Side-chain preferences of a minibinder against a dehydrogenase NAD-binding domain

A lone tryptophan, in a loop near the end of the target sequence, was the most distinctive residue of a site that also took in strands and a helical face. The target was the aspartate/homoserine dehydrogenase NAD-binding domain-containing protein of Enterocloster clostridioformis, possibly just one domain of it. All structures and outcomes here were computed, and none was measured at the bench.

Target sequence: MIIIGCGVLGSIIADGINDKLVKHYKISAVYDRQQFQAEKLAERLGVKRALSLEEIIAYKPAYVIEAASKEVVESMACDILKAGIDMIILSVGHWRMAD

Starting minibinder, 81 residues: MTRRERVAPAFQVMNDNGIGYFARPGEPPQPIDPERLTEEEVRFFLKIYLDKLDAMALDPSRMTPAFRAARERIKAELARL

In silico complex, binder last:
């Protein structure tokens, strides 16, 4: 799977997967529009950074976990879904209700 | 009480607020169903949901009875671990 969002929530998600869920899930890469945050988390986890939406899609992950923001969901989710990739969406408080 | 009965209200509150959705290509987003998760996966989402609820609780207008009940159920379920 790939994590979009490398702030506090994304880091908690990554640690939870590695501590408890590694038997079922492996983090392939992380992404954040703020390159420094993605570099920091990727280095800590020992995984790669995805540098763009196209690179995320090229990984062909089983899931993308969104842990960033409503703006990321609005800008990226349709293209990820159109590429045939399932998503777990964790940051949009009123996404479906606002739309 | 089954695991489903213990955690379903918390998932419902989060899903009602647009959090914890599974999205598939060409389909509307679906609420994450705790019946289809392992116990470890449920605990993972509950920890995330508690962090989200604690952040939302900084605004007292969001502390509805449903939010309070969900928060307490999440704490109770995580304490069982």
């Amino acid at each position: 799977m790939i994590i979009i969002g490398c702030g506090v929530l994304g880091s908690i998600i990554a640690d939870g997967i590695n501590d408890k869920l590694v038997k079922h899930y492996k983090i392939s890469a992380v992404y954040d529009r703020q390159q420094f945050q993605a570099e920091k988390l990727a280095e800590r986890l020992g995984v790669k950074r995805a540098l763009s939406l196209e690179e995320i899609i090229a990984y062909k992950p089983a899931y993308v976990i969104e842990a960033a923001s409503k703006e990321v969901v609005e800008s990226m989710a349709c293209d990820i879904l159109k590429a045939g990739i399932d998503m777990i969406i964790l940051s949009v408080g009123h996404w479906r209700m606002a739309d | 009480m089954t695991r489903r009965e213990r955690v379903a209200p918390a998932f419902q509150v989060m899903n009602d607020n647009g959090i914890g959705y599974f999205a598939r290509p060409g389909e509307p987003p679906q609420p994450i169903d705790p019946e289809r998760l392992t116990e470890e996966e449920v605990r993972f989402f509950l920890k995330i949901y508690l962090d989200k609820l604690d952040a939302m609780a900084l605004d007292p207008s969001r502390m509805t009875p449903a939010f309070r009940a969900a928060r307490e159920r999440i704490k109770a379920e995580l304490a069982r671990l």

In the starting model, the binder's first strand paired with the backbone of target M87 and I89, while its second helix lay against target I12, I13 and I17. Each design was made from, and compared with, the best one so far, called the baseline.

The first design carried the swap F45N in the second helix, where the phenylalanine had rested on target I88 and L90. For this variant, the predicted strength of binding shrank. The binder could not be placed reliably, so no new contacts could be read, but a polar amide probably suited these nonpolar neighbours poorly. The start remained the baseline.

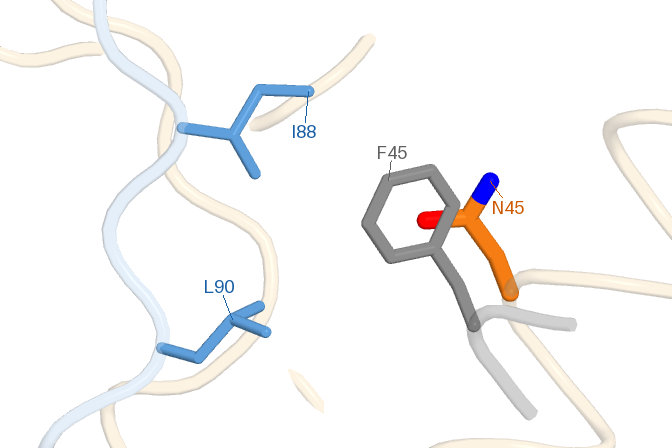
The F45N swap near target I88 and L90, with the old side chain in gray, the new one in orange and target residues in blue. In every panel, a dashed line is a polar contact in that particular model; the discussion ignores those that don't recur across predictions.

P25N altered the loop after the binder's first strand, where proline had touched target L81, G84 and I85. With this swap, the complex was predicted to be more stable. Asparagine kept only the contact with target L81, so packing did not explain the gain; a less constrained backbone may have helped. This design became the baseline.

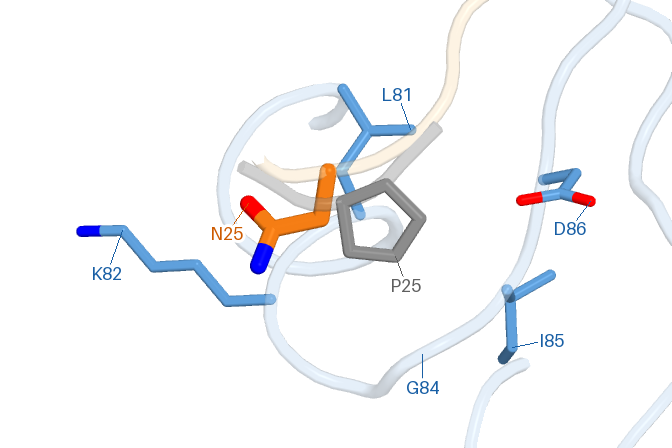
The P25N swap beside target L81, G84, I85 and D86.

N25W, P29Y and F45V were combined, replacing residues that had met target L81, W95 and I88, respectively. Modelled engagement of the target waned. The binder shifted, with its W25 against target C78, L81 and K82, its Y29 against target L81, I89 and W95, and its V45 without a lasting partner. The bulkier loop residues may have displaced the binder, although no swap was isolated. None was kept.

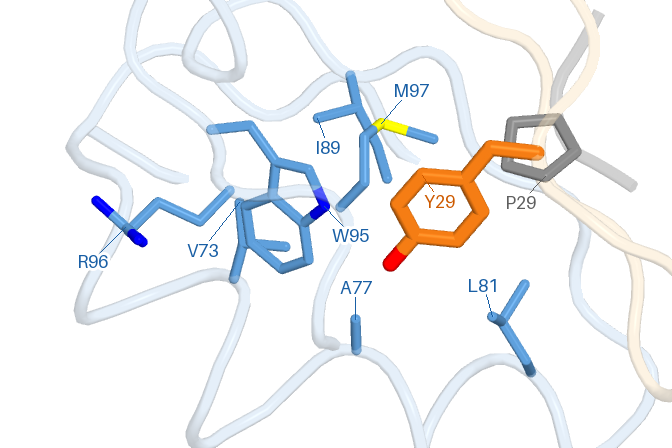
The P29Y swap among target L81, I89 and W95.

I19M and R24Y changed the loops flanking the first strand. Binder I19 had only grazed target L90, V92 and G93, whereas binder R24 had formed a salt bridge with target D86. Under these swaps, predicted affinity moved sharply downward, and no dependable arrangement emerged. Loss of the charge pair was one possible cause, inseparable from the effect of the methionine. The baseline stood.

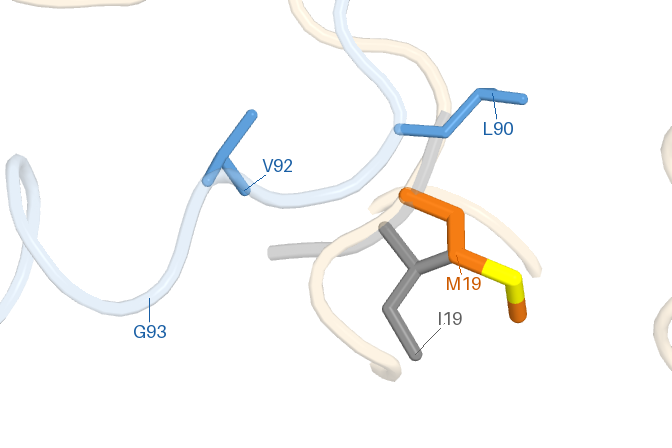
The I19M swap near target L90, V92 and G93.

F22V and N25D replaced a strand residue that had leaned on target D86 and a loop residue that had touched target L81. For this pair, computed binding was much lower, with no trustworthy placement of the binder. Valine may have covered too little of the target strand, or aspartate may have been repelled by target D86. Both were dropped.

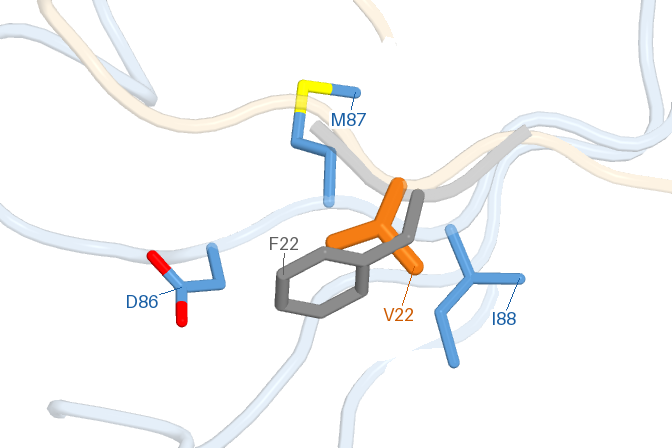
The F22V swap beside target D86, M87 and I88.

The next design joined N25P, F45L and L58D. Binder N25 had touched target L81 and binder F45 target I88, while binder L58, in the second helix, had no regular partner. The expected strength of binding shrank. Proline met target L81, G84, I85 and D86, leucine only brushed target L90, and aspartate stayed free. Undoing the earlier gain at binder position 25 plausibly contributed, and the baseline was retained.

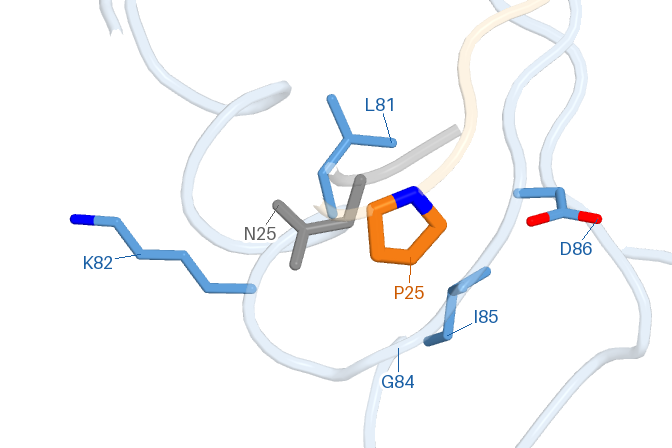
The N25P swap with target L81, G84, I85 and D86.

F45V was then made alone, removing the ring that had rested on target I88. The complex was predicted to be about as stable as before. Valine found no consistent partner, but the binder shifted, bringing its F22 onto target M87 and I88 and its Y21 onto target H94, while losing the salt bridge to target D86. These changes may have balanced out, so the ring appeared dispensable. The swap was not adopted at this point.

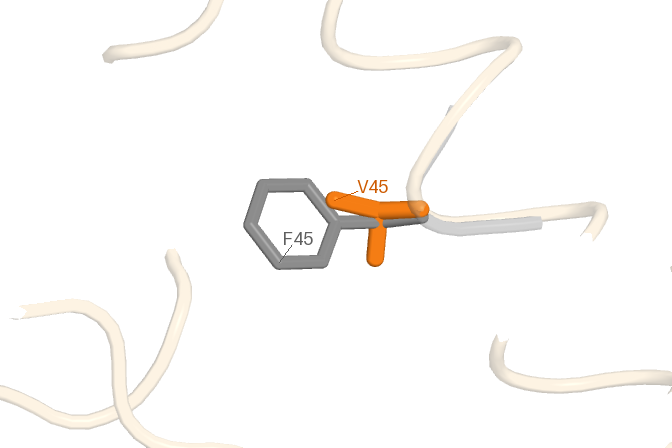
The F45V swap, with the old binder laid onto the new pose and no target residue near enough to draw.

A23V, N25E and K52I came together. Binder A23 had paired with the backbone of target M87 and, like binder N25, touched target L81; binder K52, in the second helix, had hydrogen-bonded to the backbone of target L90. Predicted engagement waned severely, and the model gave no reliable complex. Crowding at the paired strand, an acid near target D86 or the lost hydrogen bond could each have contributed. The design was set aside.

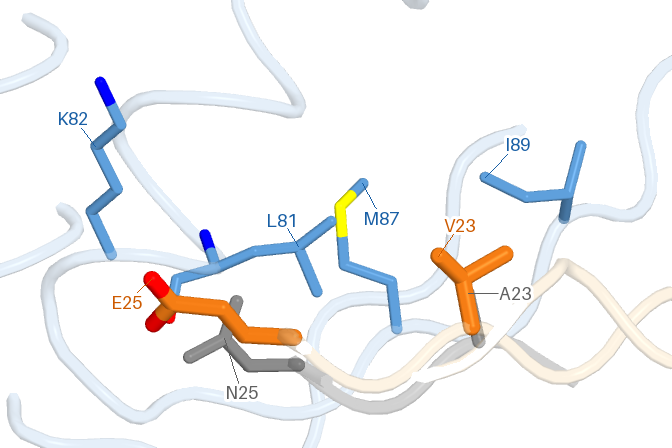
The A23V and N25E swaps near target L81, K82, M87 and I89.

F44L and I48M reshaped the second helix, where binder F44 had covered target I13, G16, I17 and L21, and binder I48 had met target I13 and L90. Under these swaps, modelled affinity moved upward. Leucine now lay against target Y25 and I88, and methionine kept the isoleucine's partners. As the binder shifted, its F22 reached target I88 and its N25 made a backbone hydrogen bond to target D86, although the salt bridge from binder R24 was lost. A smaller and a more flexible side chain may together have seated the helix better. Both entered the baseline.

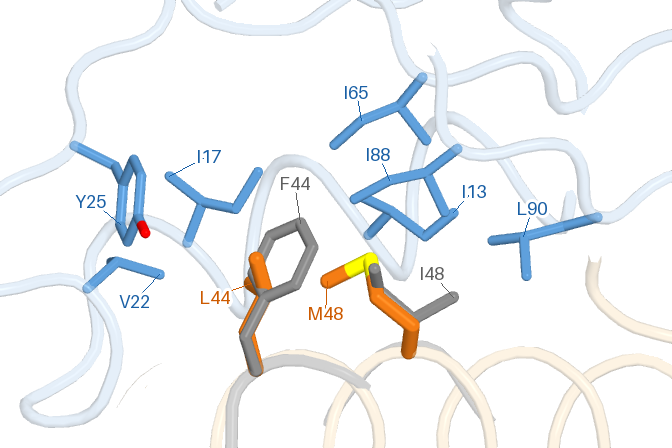
The F44L and I48M swaps among target I13, I17, Y25, I88 and L90, with the old binder laid onto the new pose.

Y21A was paired with L81Q at the binder's C-terminus. The tyrosine had met target I89 through both packing and backbone pairing, and the leucine had touched target L21. For this design, predicted binding was lower. Alanine preserved the backbone hydrogen bond but not the packing, and glutamine merely skimmed target K20. Lost nonpolar contact at either site was a likely cause, and neither swap was kept.

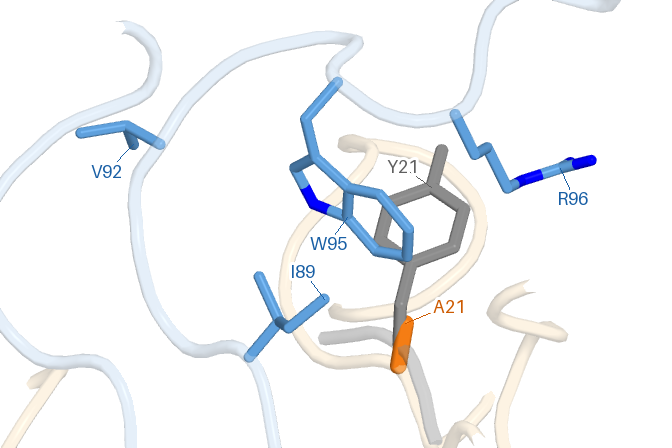
The Y21A swap near target I89, V92 and W95.

K47Q removed a charge from the second helix, where the lysine had lain against target G16. The computed strength of binding shrank. Glutamine turned to target L21, which binder L78 no longer touched, and binder M48 exchanged target I13 for I88. This rearrangement may have loosened the hold on the target helix. The baseline was unchanged.

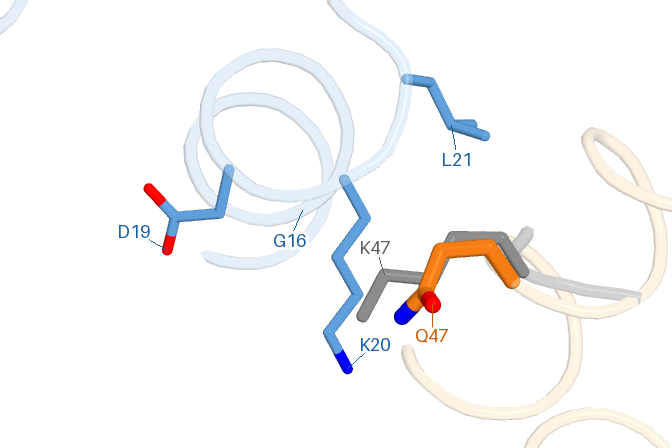
The K47Q swap beside target G16, K20 and L21.

F45V, K47Q and K52I were next combined. Binder F45 had touched target I88, binder K47 target G16, and binder K52 both target L9 and the backbone of target L90. With all three, the complex was predicted to be more stable. In a shifted arrangement, isoleucine nestled among target L9, I13 and W95, glutamine lay on target K20 and L21, and valine had no steady partner. Binder E40 and E41 gained hydrogen bonds to target Y25 and Y63, respectively.

The nonpolar cluster around binder I52 offered an attractive explanation, but that swap was never tested alone. Each of the three had appeared earlier in a design that brought no gain, which suggested that their value depended on their surroundings. All were carried into the new baseline.

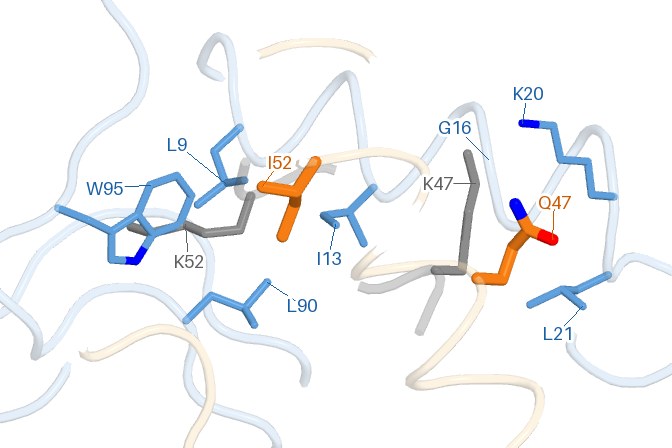
The K52I and K47Q swaps among target L9, I13, K20, L21 and W95.

R24K and R62F replaced one arginine that had rested on target D86 and another that had scarcely reached target R96, M97 and A98. Modelled engagement waned greatly. Lysine still touched target D86 and phenylalanine settled on target M97, so the contacts did not account for the decline. Both arginines stayed.

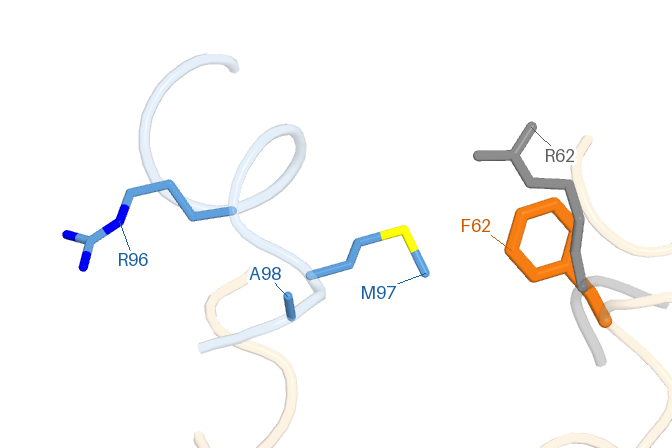
The R62F swap near target R96, M97 and A98.

N25P, now alone, replaced the asparagine that had made a backbone hydrogen bond to target D86. Under this swap, expected affinity moved downward. Proline touched target L81, G84, I85 and D86, but the hydrogen bond disappeared and binder E41 came close to the like-charged target D86. Proline's rigid ring and lack of a backbone NH probably suited this loop less well, and asparagine was retained.

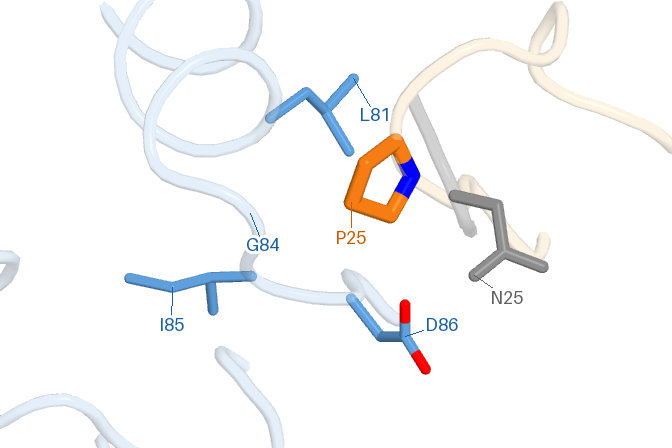
The N25P swap against target L81, G84, I85 and D86.

A23G and E41F altered strand and helix together. The alanine had touched target L81 and paired with target M87, while the glutamate had hydrogen-bonded to target Y63. For this pair, predicted binding was far lower. The binder moved, leaving glycine only faintly in touch with its partners and phenylalanine on target Y63 and I88 without the hydrogen bond. A floppier strand, a lost polar anchor or both may have been responsible. Neither swap went forward.

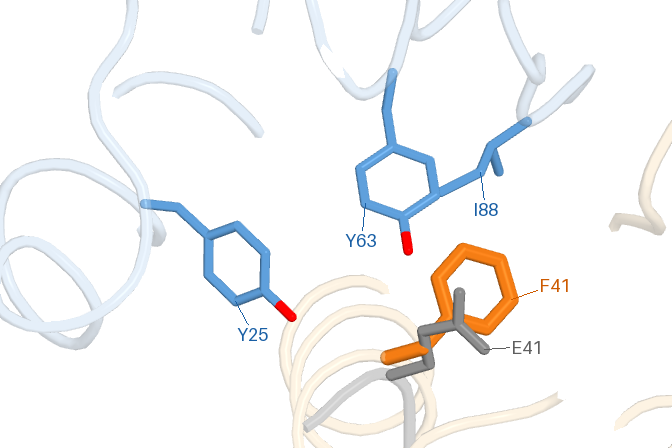
The E41F swap among target Y25, Y63 and I88.

R24N, R43L and Q47D followed. Binder R24 had touched target D86; in the second helix, R43 had met target L21 and H24, and Q47 target K20 and L21. The modelled strength of binding shrank markedly. Aspartate formed a salt bridge with target K20 and touched target G16 and L21, but asparagine and leucine hardly reached the arginines' partners. The new charge pair apparently could not offset the other changes, and the baseline held.

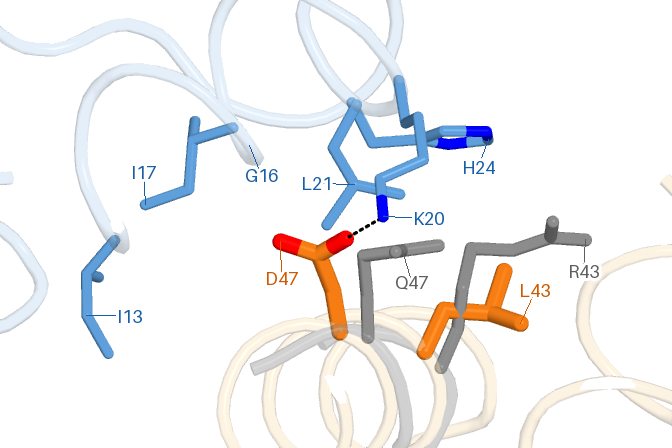
The Q47D and R43L swaps near target G16, K20, L21 and H24.

Y21I replaced the strand tyrosine that had paired with target I89 and leaned on target V92. The complex was predicted to be much less stable. Isoleucine kept both interactions, while binder P29 left target I89 and binder F22 picked up target D86. These modest changes did not explain so large a loss, though the earlier alanine design was also consistent with a preference for the ring. Tyrosine stayed.

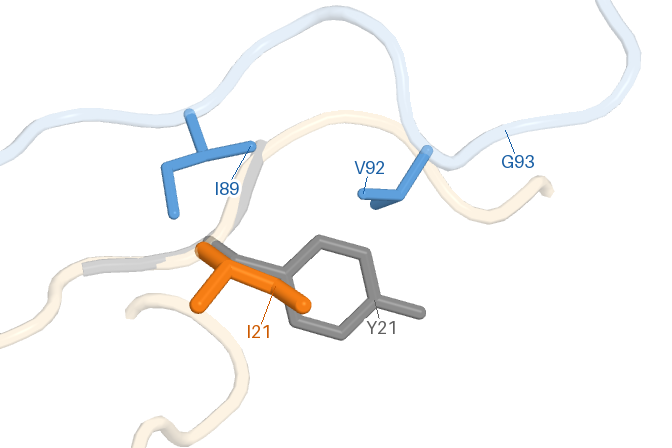
The Y21I swap beside target I89, V92 and G93.

E41Q and D51T neutralised two acids of the second helix, the first hydrogen-bonded to target Y63 and the second salt-bridged to target K20. Computed engagement waned steeply. Glutamine kept the hydrogen bond, threonine traded the salt bridge for contact with target I12 and I13, and binder F22 lost target Y63 and M87. One or both charges may have helped to position the binder. The design was discarded.

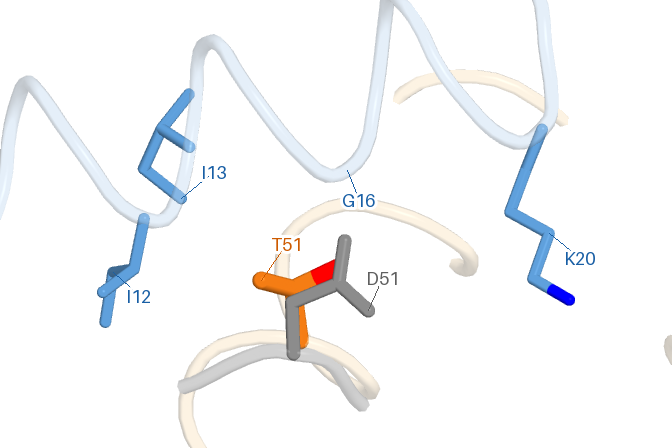
The D51T swap near target I12, I13 and K20.

F22R placed a charge where the strand phenylalanine had covered target Y63, M87 and I88. For this swap, predicted binding was much lower. Arginine formed a salt bridge with target D86 instead, and binder N25 lost its hydrogen bond to that residue. An ion pair was probably a poor substitute for aromatic packing, even with new contacts elsewhere, and phenylalanine was kept.

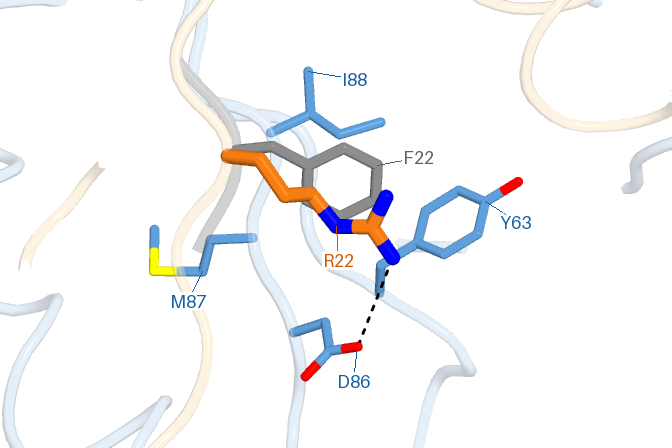
The F22R swap among target Y63, D86, M87 and I88.

The best design overall therefore carried P25N, F44L, F45V, K47Q, I48M and K52I, and it was predicted to bind far better than the start, with a confidently modelled interface.

Final sequence: MTRRERVAPAFQVMNDNGIGYFARNGEPPQPIDPERLTEEEVRLVLQMYLDILDAMALDPSRMTPAFRAARERIKAELARL

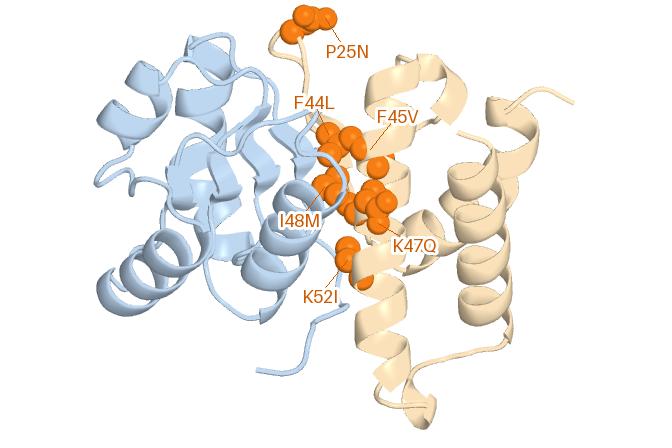
The whole final complex, with the target in pale blue, the binder in pale orange and side chains that differ from the start as orange spheres.

Taken together, the predictions favoured a binder strand paired through positions 21 and 23 with the backbone of target I89 and M87. They preferred tyrosine at binder position 21, phenylalanine at 22 to cover target Y63, M87 and I88, and asparagine over proline at 25. Alanine at binder position 23 and arginine at 24 also seemed worth keeping, although they were changed only alongside other residues.

Along the binder's second helix, the predictions favoured aliphatic side chains at 44, 48 and 52, here leucine, methionine and isoleucine, against the nonpolar surface that included target L9, I13, I17, I88 and W95. Polar binder residues lined the rim, with E41 at target Y63, R43 at target L21 and H24, and D51 at target K20. Support for these helix choices came from combined swaps, and glutamine at binder position 47 was favoured only as part of a combination. Binder position 45 tolerated valine but not asparagine. The predictions also argued against designs that put an acid at binder position 25, added bulky rings to that loop, or gained a salt bridge while giving up established packing.